Scientist: Which surface of the target, a bacterial DUF721 domain-containing protein, does this minibinder cover?

Colleague: An acidic helix, the strands beside it and nearby loops, with aromatic side chains among the charges. All structures and binding effects here come from computer models, not measurements.

Scientist: The target sequence is MRRMTPAKRYSRRRLERFVAEIVSLAKDLCPEAEIRVKIPGYEELDAWVEVVVADEMVEEVSDRLHERTSQIFDEENYWIGVHVVERSLRQKPKEQSE

The binder starts as SALEALEELYEEVKEAAESGNVEIPPSMRSRFERALAEADRRLRMRLRALLRLLEQNPSEEALRFALGFIKVMIRRARRQ

The two are predicted to dock like this:
Amino acid sequence: MRRMTPAKRYSRRRLERFVAEIVSLAKDLCPEAEIRVKIPGYEELDAWVEVVVADEMVEEVSDRLHERTSQIFDEENYWIGVHVVERSLRQKPKEQSE
Amino acid sequence: SALEALEELYEEVKEAAESGNVEIPPSMRSRFERALAEADRRLRMRLRALLRLLEQNPSEEALRFALGFIKVMIRRARRQ
């Protein structure tokens, strides 16, 4: 049981607005970020947000996103997971590979 | 202290993620138990949620998420 209190009615639309905020924050920090969203996330998570960024940006983006998702968890009881990944680990050939 | 317990838990989770050991070993459960014993009510709820997540999702992705989640807990503990 992960919900601490039944403070607010659960709303898919509110969840999606929070997810959109996380995506927007990621893009503000790293305009070239590649972002994938899964709703629901893992069994315990309301959503999963994977963010692929330039290797040098990983720490800052991860720190900033985890801080905001943790606030949302504390204040609103939605648990959005984030996973920030180095582009070099996920890099795929450019479109000109053919 | 809660901070020390969180820092030890962080290092244990980091080691697990780096070695690819996704199952929660007894040593990591011990770290969670120590952190829980030192935690206030809000931190306990976060720690219980995280432990359940790792138990239900034995994956490298979950361990890496846990590192970020614990890092926020550490930062907050340092502000006290």
């Amino acid at each position: 049981m992960r919900r601490m209190t039944p403070a607010k009615r659960y709303s898919r639309r509110r969840l999606e607005r929070f997810v959109a905020e996380i995506v927007s924050l990621a893009k503000d920090l790293c305009p070239e970020a590649e972002i994938r969203v899964k709703i629901p996330g893992y069994e315990e998570l309301d959503a999963w947000v994977e963010v692929v960024v330039a290797d040098e940006m990983v720490e800052e983006v991860s720190d900033r996103l985890h801080e905001r998702t943790s606030q949302i968890f504390d204040e609103e009881n939605y648990w959005i997971g984030v996973h920030v990944v180095e582009r070099s680990l996920r890099q795929k050939p450019k479109e000109q590979s053919e | 202290s809660a901070l020390e317990a969180l820092e030890e838990l962080y290092e244990e989770v980091k080691e697990a993620a780096e070695s690819g050991n996704v199952e929660i070993p007894p040593s990591m459960r011990s770290r969670f138990e120590r952190a829980l014993a030192e935690a206030d009510r809000r931190l306990r709820m976060r720690l219980r949620a995280l432990l359940r997540l790792l138990e239900q999702n034995p994956s490298e992705e979950a361990l890496r998420f846990a590192l970020g989640f614990i890092k926020v807990m550490i930062r907050r503990a340092r502000r006290q």

What does N57L+E61D do? Binder Asn57 rests on target Tyr42, while Glu61 hydrogen-bonds to that tyrosine and touches Trp48.

Colleague: Predicted affinity falls. Leu57 still meets Tyr42, but Asp61 trades both contacts for target His83, perhaps because it is too short. The starting design remains the running best.

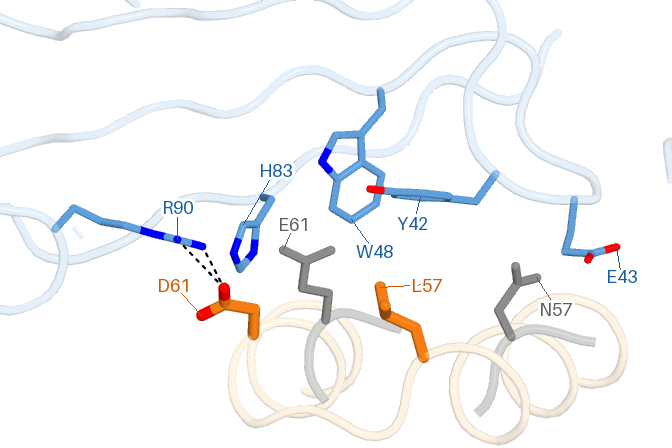
N57L+E61D near target Tyr42, Trp48 and His83, with old side chains gray, new ones orange and target residues blue. These views use one predicted model apiece and draw its polar contacts as dashes; the text goes by what most predictions agree on, which may be fewer bonds.

Scientist: And R52Q+Q56L? Binder Arg52 forms a salt bridge with target Glu44, and Gln56 grazes Glu43 and Glu44.

Colleague: This mutant is predicted to bind worse. Both new residues touch Glu44, but neither can pair with its charge, which likely matters on this acidic loop.

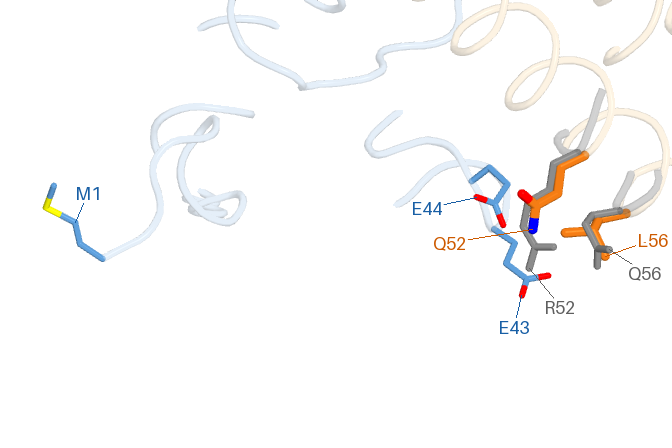
R52Q+Q56L beside target Glu43 and Glu44.

Scientist: What about A49K+E61P? Binder Ala49 lies against target Trp79, and Glu61 against Tyr42 and Trp48.

Colleague: The predicted effect is positive, making this the running best. Lys49 spans target Phe73 and Trp79, while Pro61 meets Trp48 and His83. Extra aromatic packing and less negative charge may both help.

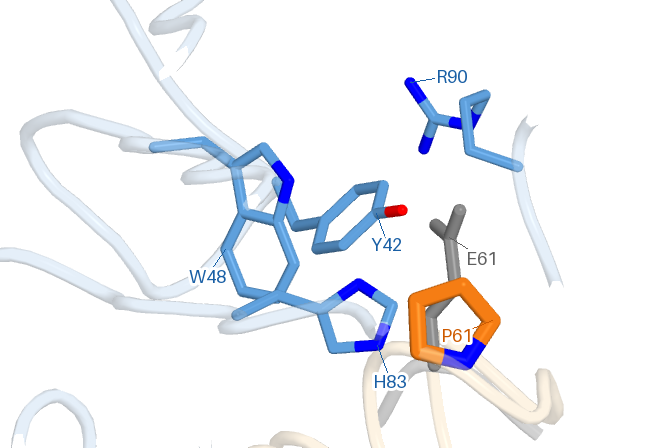
E61P near target Tyr42, Trp48 and His83.

Scientist: Then R48V+P61E? Binder Arg48 has no stable contact, and Pro61 sits on target Trp48 and His83.

Colleague: Predicted affinity falls sharply, so we keep neither. Glu61 regains its hydrogen bond to target Tyr42, but binder Phe65 loses target Leu45. The contacts hardly explain so large a drop; the charge shift may be unwelcome on an acidic surface.

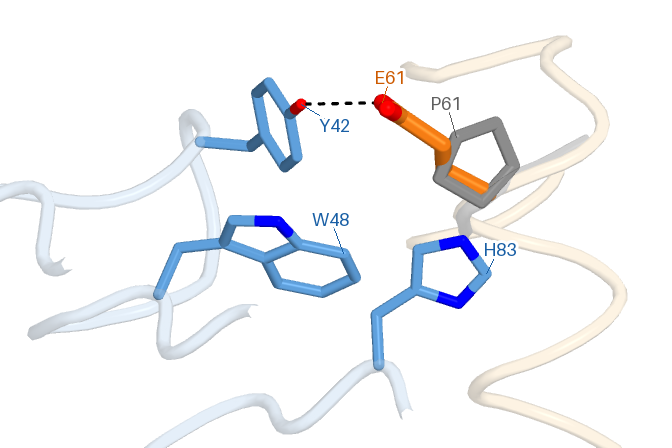
P61E with target Tyr42, Trp48 and His83.

Scientist: How does R48Y+K49R+G68L fare? Binder Arg48 has no regular partner, Lys49 covers target Phe73 and Trp79, and Gly68 brushes His66.

Colleague: It is predicted to bind far worse, with no reliable placement on the target. Leucine might crowd the space glycine leaves, but that is a guess.

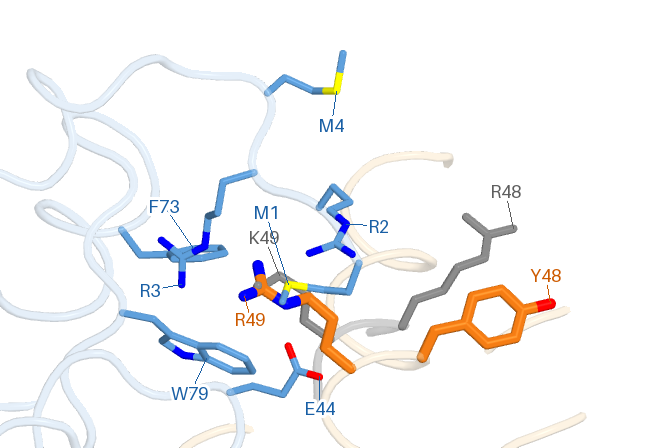
R48Y+K49R near target Glu44, Phe73 and Trp79.

Scientist: And L53A+F65W? Binder Leu53 touches target Glu44, Leu45 and Trp79, while Phe65 nestles among Leu45, Trp48, His66, Trp79, Gly81 and Val82.

Colleague: The predicted effect is strongly negative, and the binding position becomes uncertain. Shrinking one hydrophobic residue while enlarging another plausibly spoils the fit.

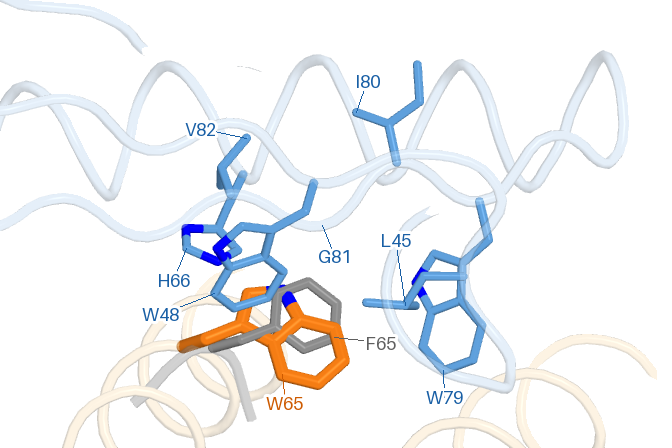
F65W among target Leu45, Trp48, His66 and Trp79.

Scientist: What of L53K+Q56W+R75M? Binder Leu53 has those same partners, Gln56 skims target Glu43 and Glu44, and Arg75 pairs with Asp63 and Glu67.

Colleague: Predicted affinity falls. The binder shifts, with Lys53 on target Phe73 and Trp79, and Trp56 finding no lasting partner. Met75 touches Asp63 but cannot form salt bridges, a likely cost.

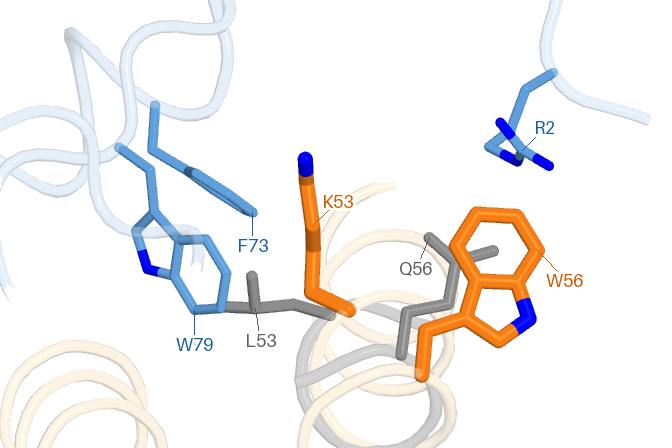
L53K+Q56W near target Phe73 and Trp79, with the old binder overlaid on the new pose.

Scientist: And K49N+R75M, changing the binder's lysine on target Phe73 and Trp79 and its arginine on Asp63 and Glu67?

Colleague: That mutant is predicted to bind much worse. Asn49 scarcely reaches the rings, position 75 loses its salt bridges, and the binder shifts again. Both long, basic side chains may help hold it in place.

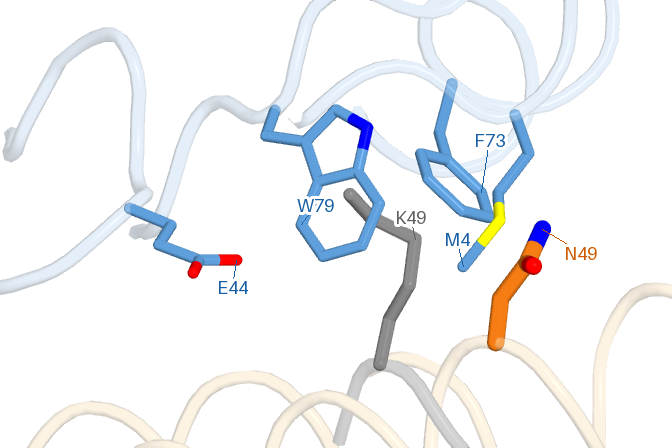
K49N beside target Phe73 and Trp79.

Scientist: How about R42N+R46Y+F65I? Binder Arg42 grazes target Asp74, Arg46 pairs with it and leans on Phe73, and Phe65 fills the patch around Trp48 and Trp79.

Colleague: The predicted effect is negative. Tyr46 keeps Phe73 but offers Asp74 a hydrogen bond in place of a salt bridge. Ile65 retains only target Gly81, suggesting it cannot cover what the ring does.

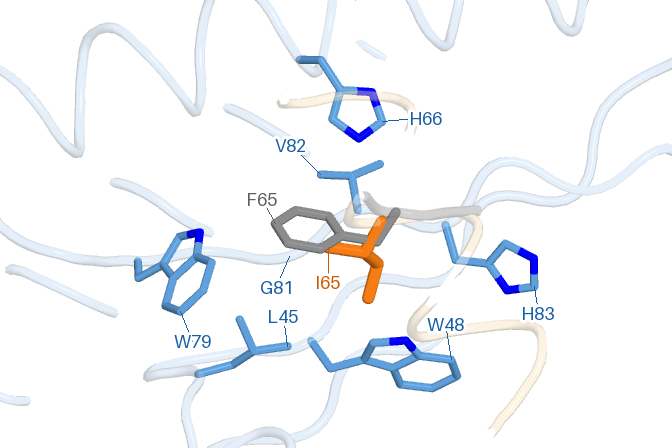
F65I among target Trp48, Trp79 and Gly81.

Scientist: Now A16S+Q56K, still on the A49K+E61P background? Binder Ala16 makes no consistent contact, and Gln56 just reaches target Glu43 and Glu44.

Colleague: Predicted affinity rises, and both mutations join the running best. Lys56 lies against Glu43, and binder Asn57 gains a hydrogen bond to that residue's backbone. Ser16 has no steady partner, so a positive charge by the acidic loop is the likelier cause, though it isn't tested alone.

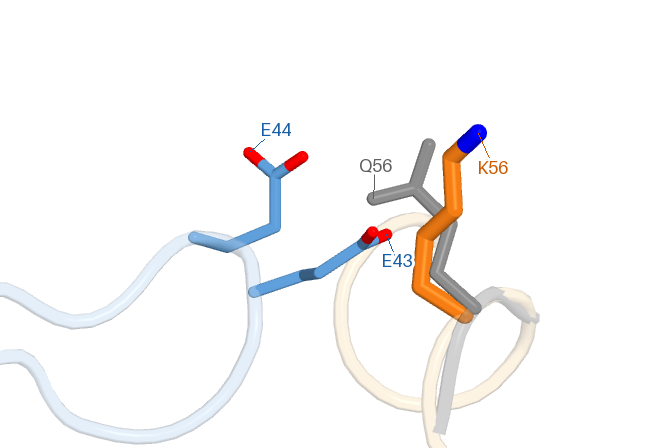
Q56K beside target Glu43 and Glu44.

Scientist: What happens with S30A+R46F+L53N? Binder Ser30 has no stable contact, Arg46 engages target Phe73 and Asp74, and Leu53 covers Leu45 and Trp79.

Colleague: Predicted affinity falls steeply, and no dependable pose emerges. Giving up a salt bridge and a hydrophobic contact together is probably too much.

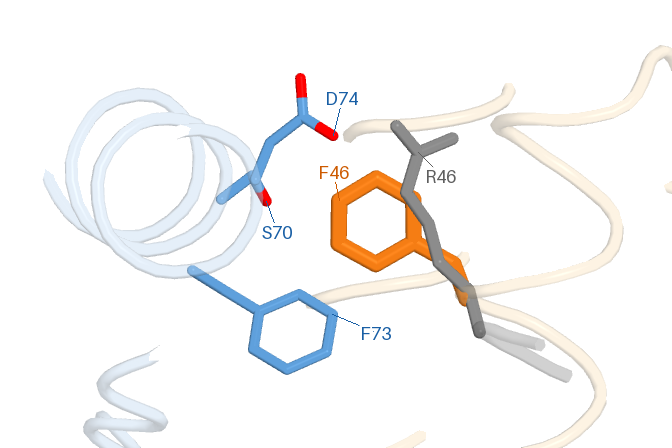
R46F near target Phe73 and Asp74.

Scientist: And P61L+A62M+F69V? Binder Pro61 touches target Trp48 and His83, Ala62 nothing consistently, and Phe69 both Phe73 and Trp79.

Colleague: It is predicted to bind better and becomes the running best. Leu61 adds target Tyr42 to proline's contacts, and Met62 settles on Tyr42 and Trp48. That nonpolar coverage seems to outweigh any loss from Val69, which only brushes His66.

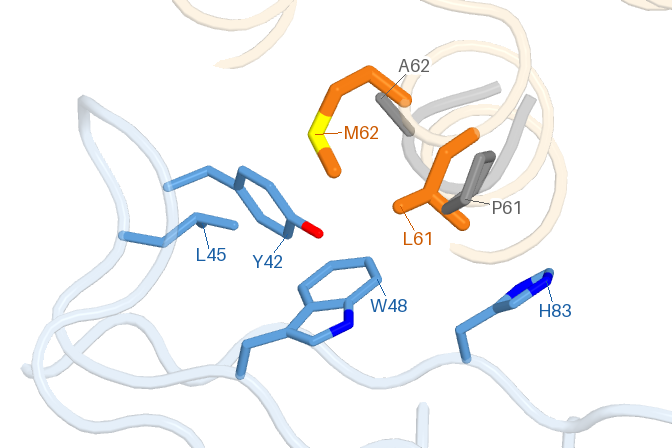
P61L+A62M by target Tyr42, Trp48 and His83.

Scientist: What about E18R+V22P+R64K? Binder Glu18 and Val22 have no regular target partners, and Arg64 grazes target His83.

Colleague: The predicted effect is heavily negative. None of the new residues holds a contact, yet binder Met62 leaves target Tyr42 and Trp48, and Asn57 loses its hydrogen bond. The cause looks indirect, possibly proline reshaping a binder loop.

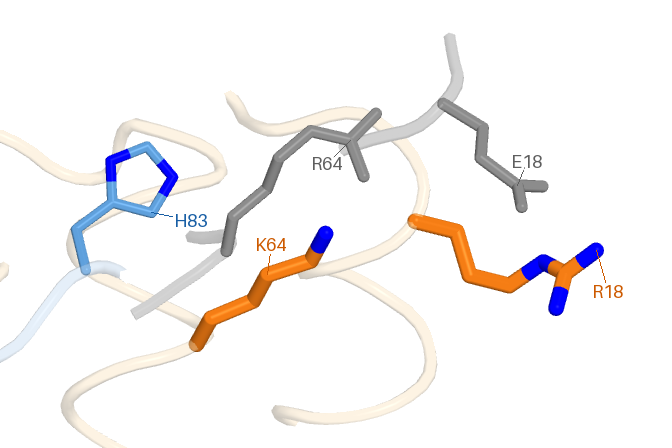
E18R+R64K, shown with target His83.

Scientist: Then K49A+L61E+M62A? Binder Lys49 now pairs with target Glu44 besides covering Phe73 and Trp79. Leu61 and Met62 share Tyr42 and Trp48, with Leu61 also on His83.

Colleague: This mutant is predicted to bind far worse. Ala49 keeps only Trp79, Glu61 only His83, and Ala62 nothing. Undoing these earlier mutations suggests their collective value without separating their shares.

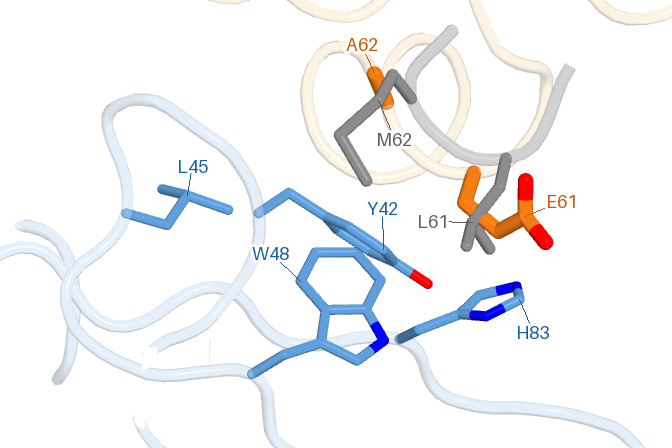
L61E+M62A near target Tyr42, Trp48 and His83.

Scientist: And K14A+L53N? Binder Lys14 has no lasting contact, while Leu53 rests on target Leu45 and Trp79.

Colleague: Predicted affinity falls a long way. Asn53 abandons both and hydrogen-bonds to the backbone of target Glu44, while binder Lys56 and Asn57 lose their bonds to Glu43. A polar amide seems a poor replacement for leucine's packing.

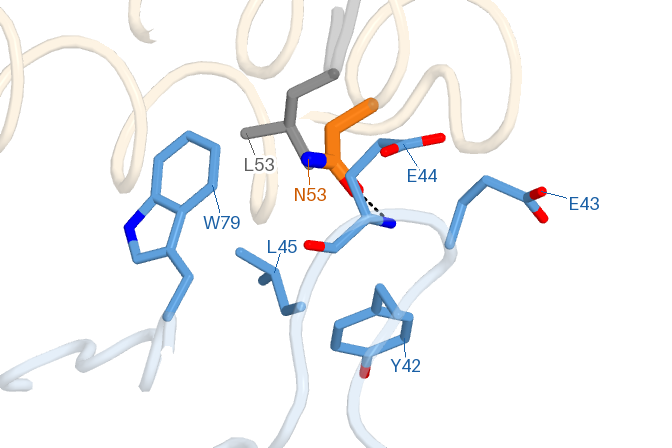
L53N near target Glu44, Leu45 and Trp79.

Scientist: How does R46G+L50I+L61A do? Binder Arg46 meets target Phe73 and Asp74, Leu50 skims Trp79, and Leu61 covers Tyr42, Trp48 and His83.

Colleague: The predicted effect is large and negative. Ile50 behaves much like leucine, but Gly46 loses both partners and Ala61 keeps only His83. Those lost contacts probably explain it, and glycine may also loosen the helix.

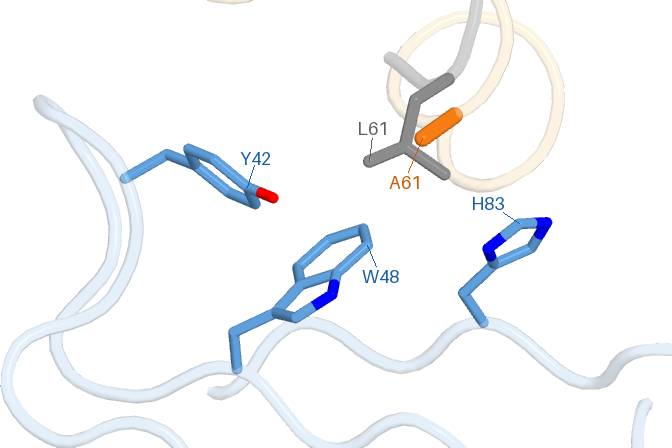
L61A beside target Tyr42, Trp48 and His83.

Scientist: Which design is best overall?

Colleague: The one carrying A16S+A49K+Q56K+E61L+A62M+F69V, predicted to bind far better than the start, with a confidently modelled interface.

Its sequence is SALEALEELYEEVKESAESGNVEIPPSMRSRFERALAEADRRLRMRLRKLLRLLEKNPSELMLRFALGVIKVMIRRARRQ

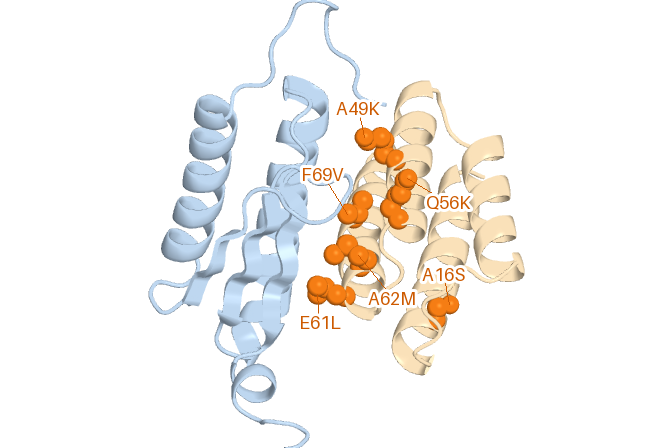
The final complex, with the target pale blue, the binder pale orange and side chains differing from the start as orange spheres.

Scientist: So what does this target want from a binder?

Colleague: The predictions favor a hydrophobic center bordered by positive charge. Binder Leu53 and Phe65 cover target Leu45 and Trp79, while sizable nonpolar residues at 61 and 62 cover Tyr42 and Trp48. Long, basic side chains suit the edges: binder Arg46 reaches target Phe73 and Asp74, and Lys49, Arg52 and Lys56 serve the loop at Glu43 and Glu44. Binder Lys71, Arg75, Arg76 and Arg79 face the acidic helix, though only Arg75 among them is varied.

Since mutations always come in groups, each preference is an inference. The predictions argue against an acidic or tiny residue at binder position 61, a small or polar one at 53, replacing Phe65, and neutralizing the salt-bridging arginines.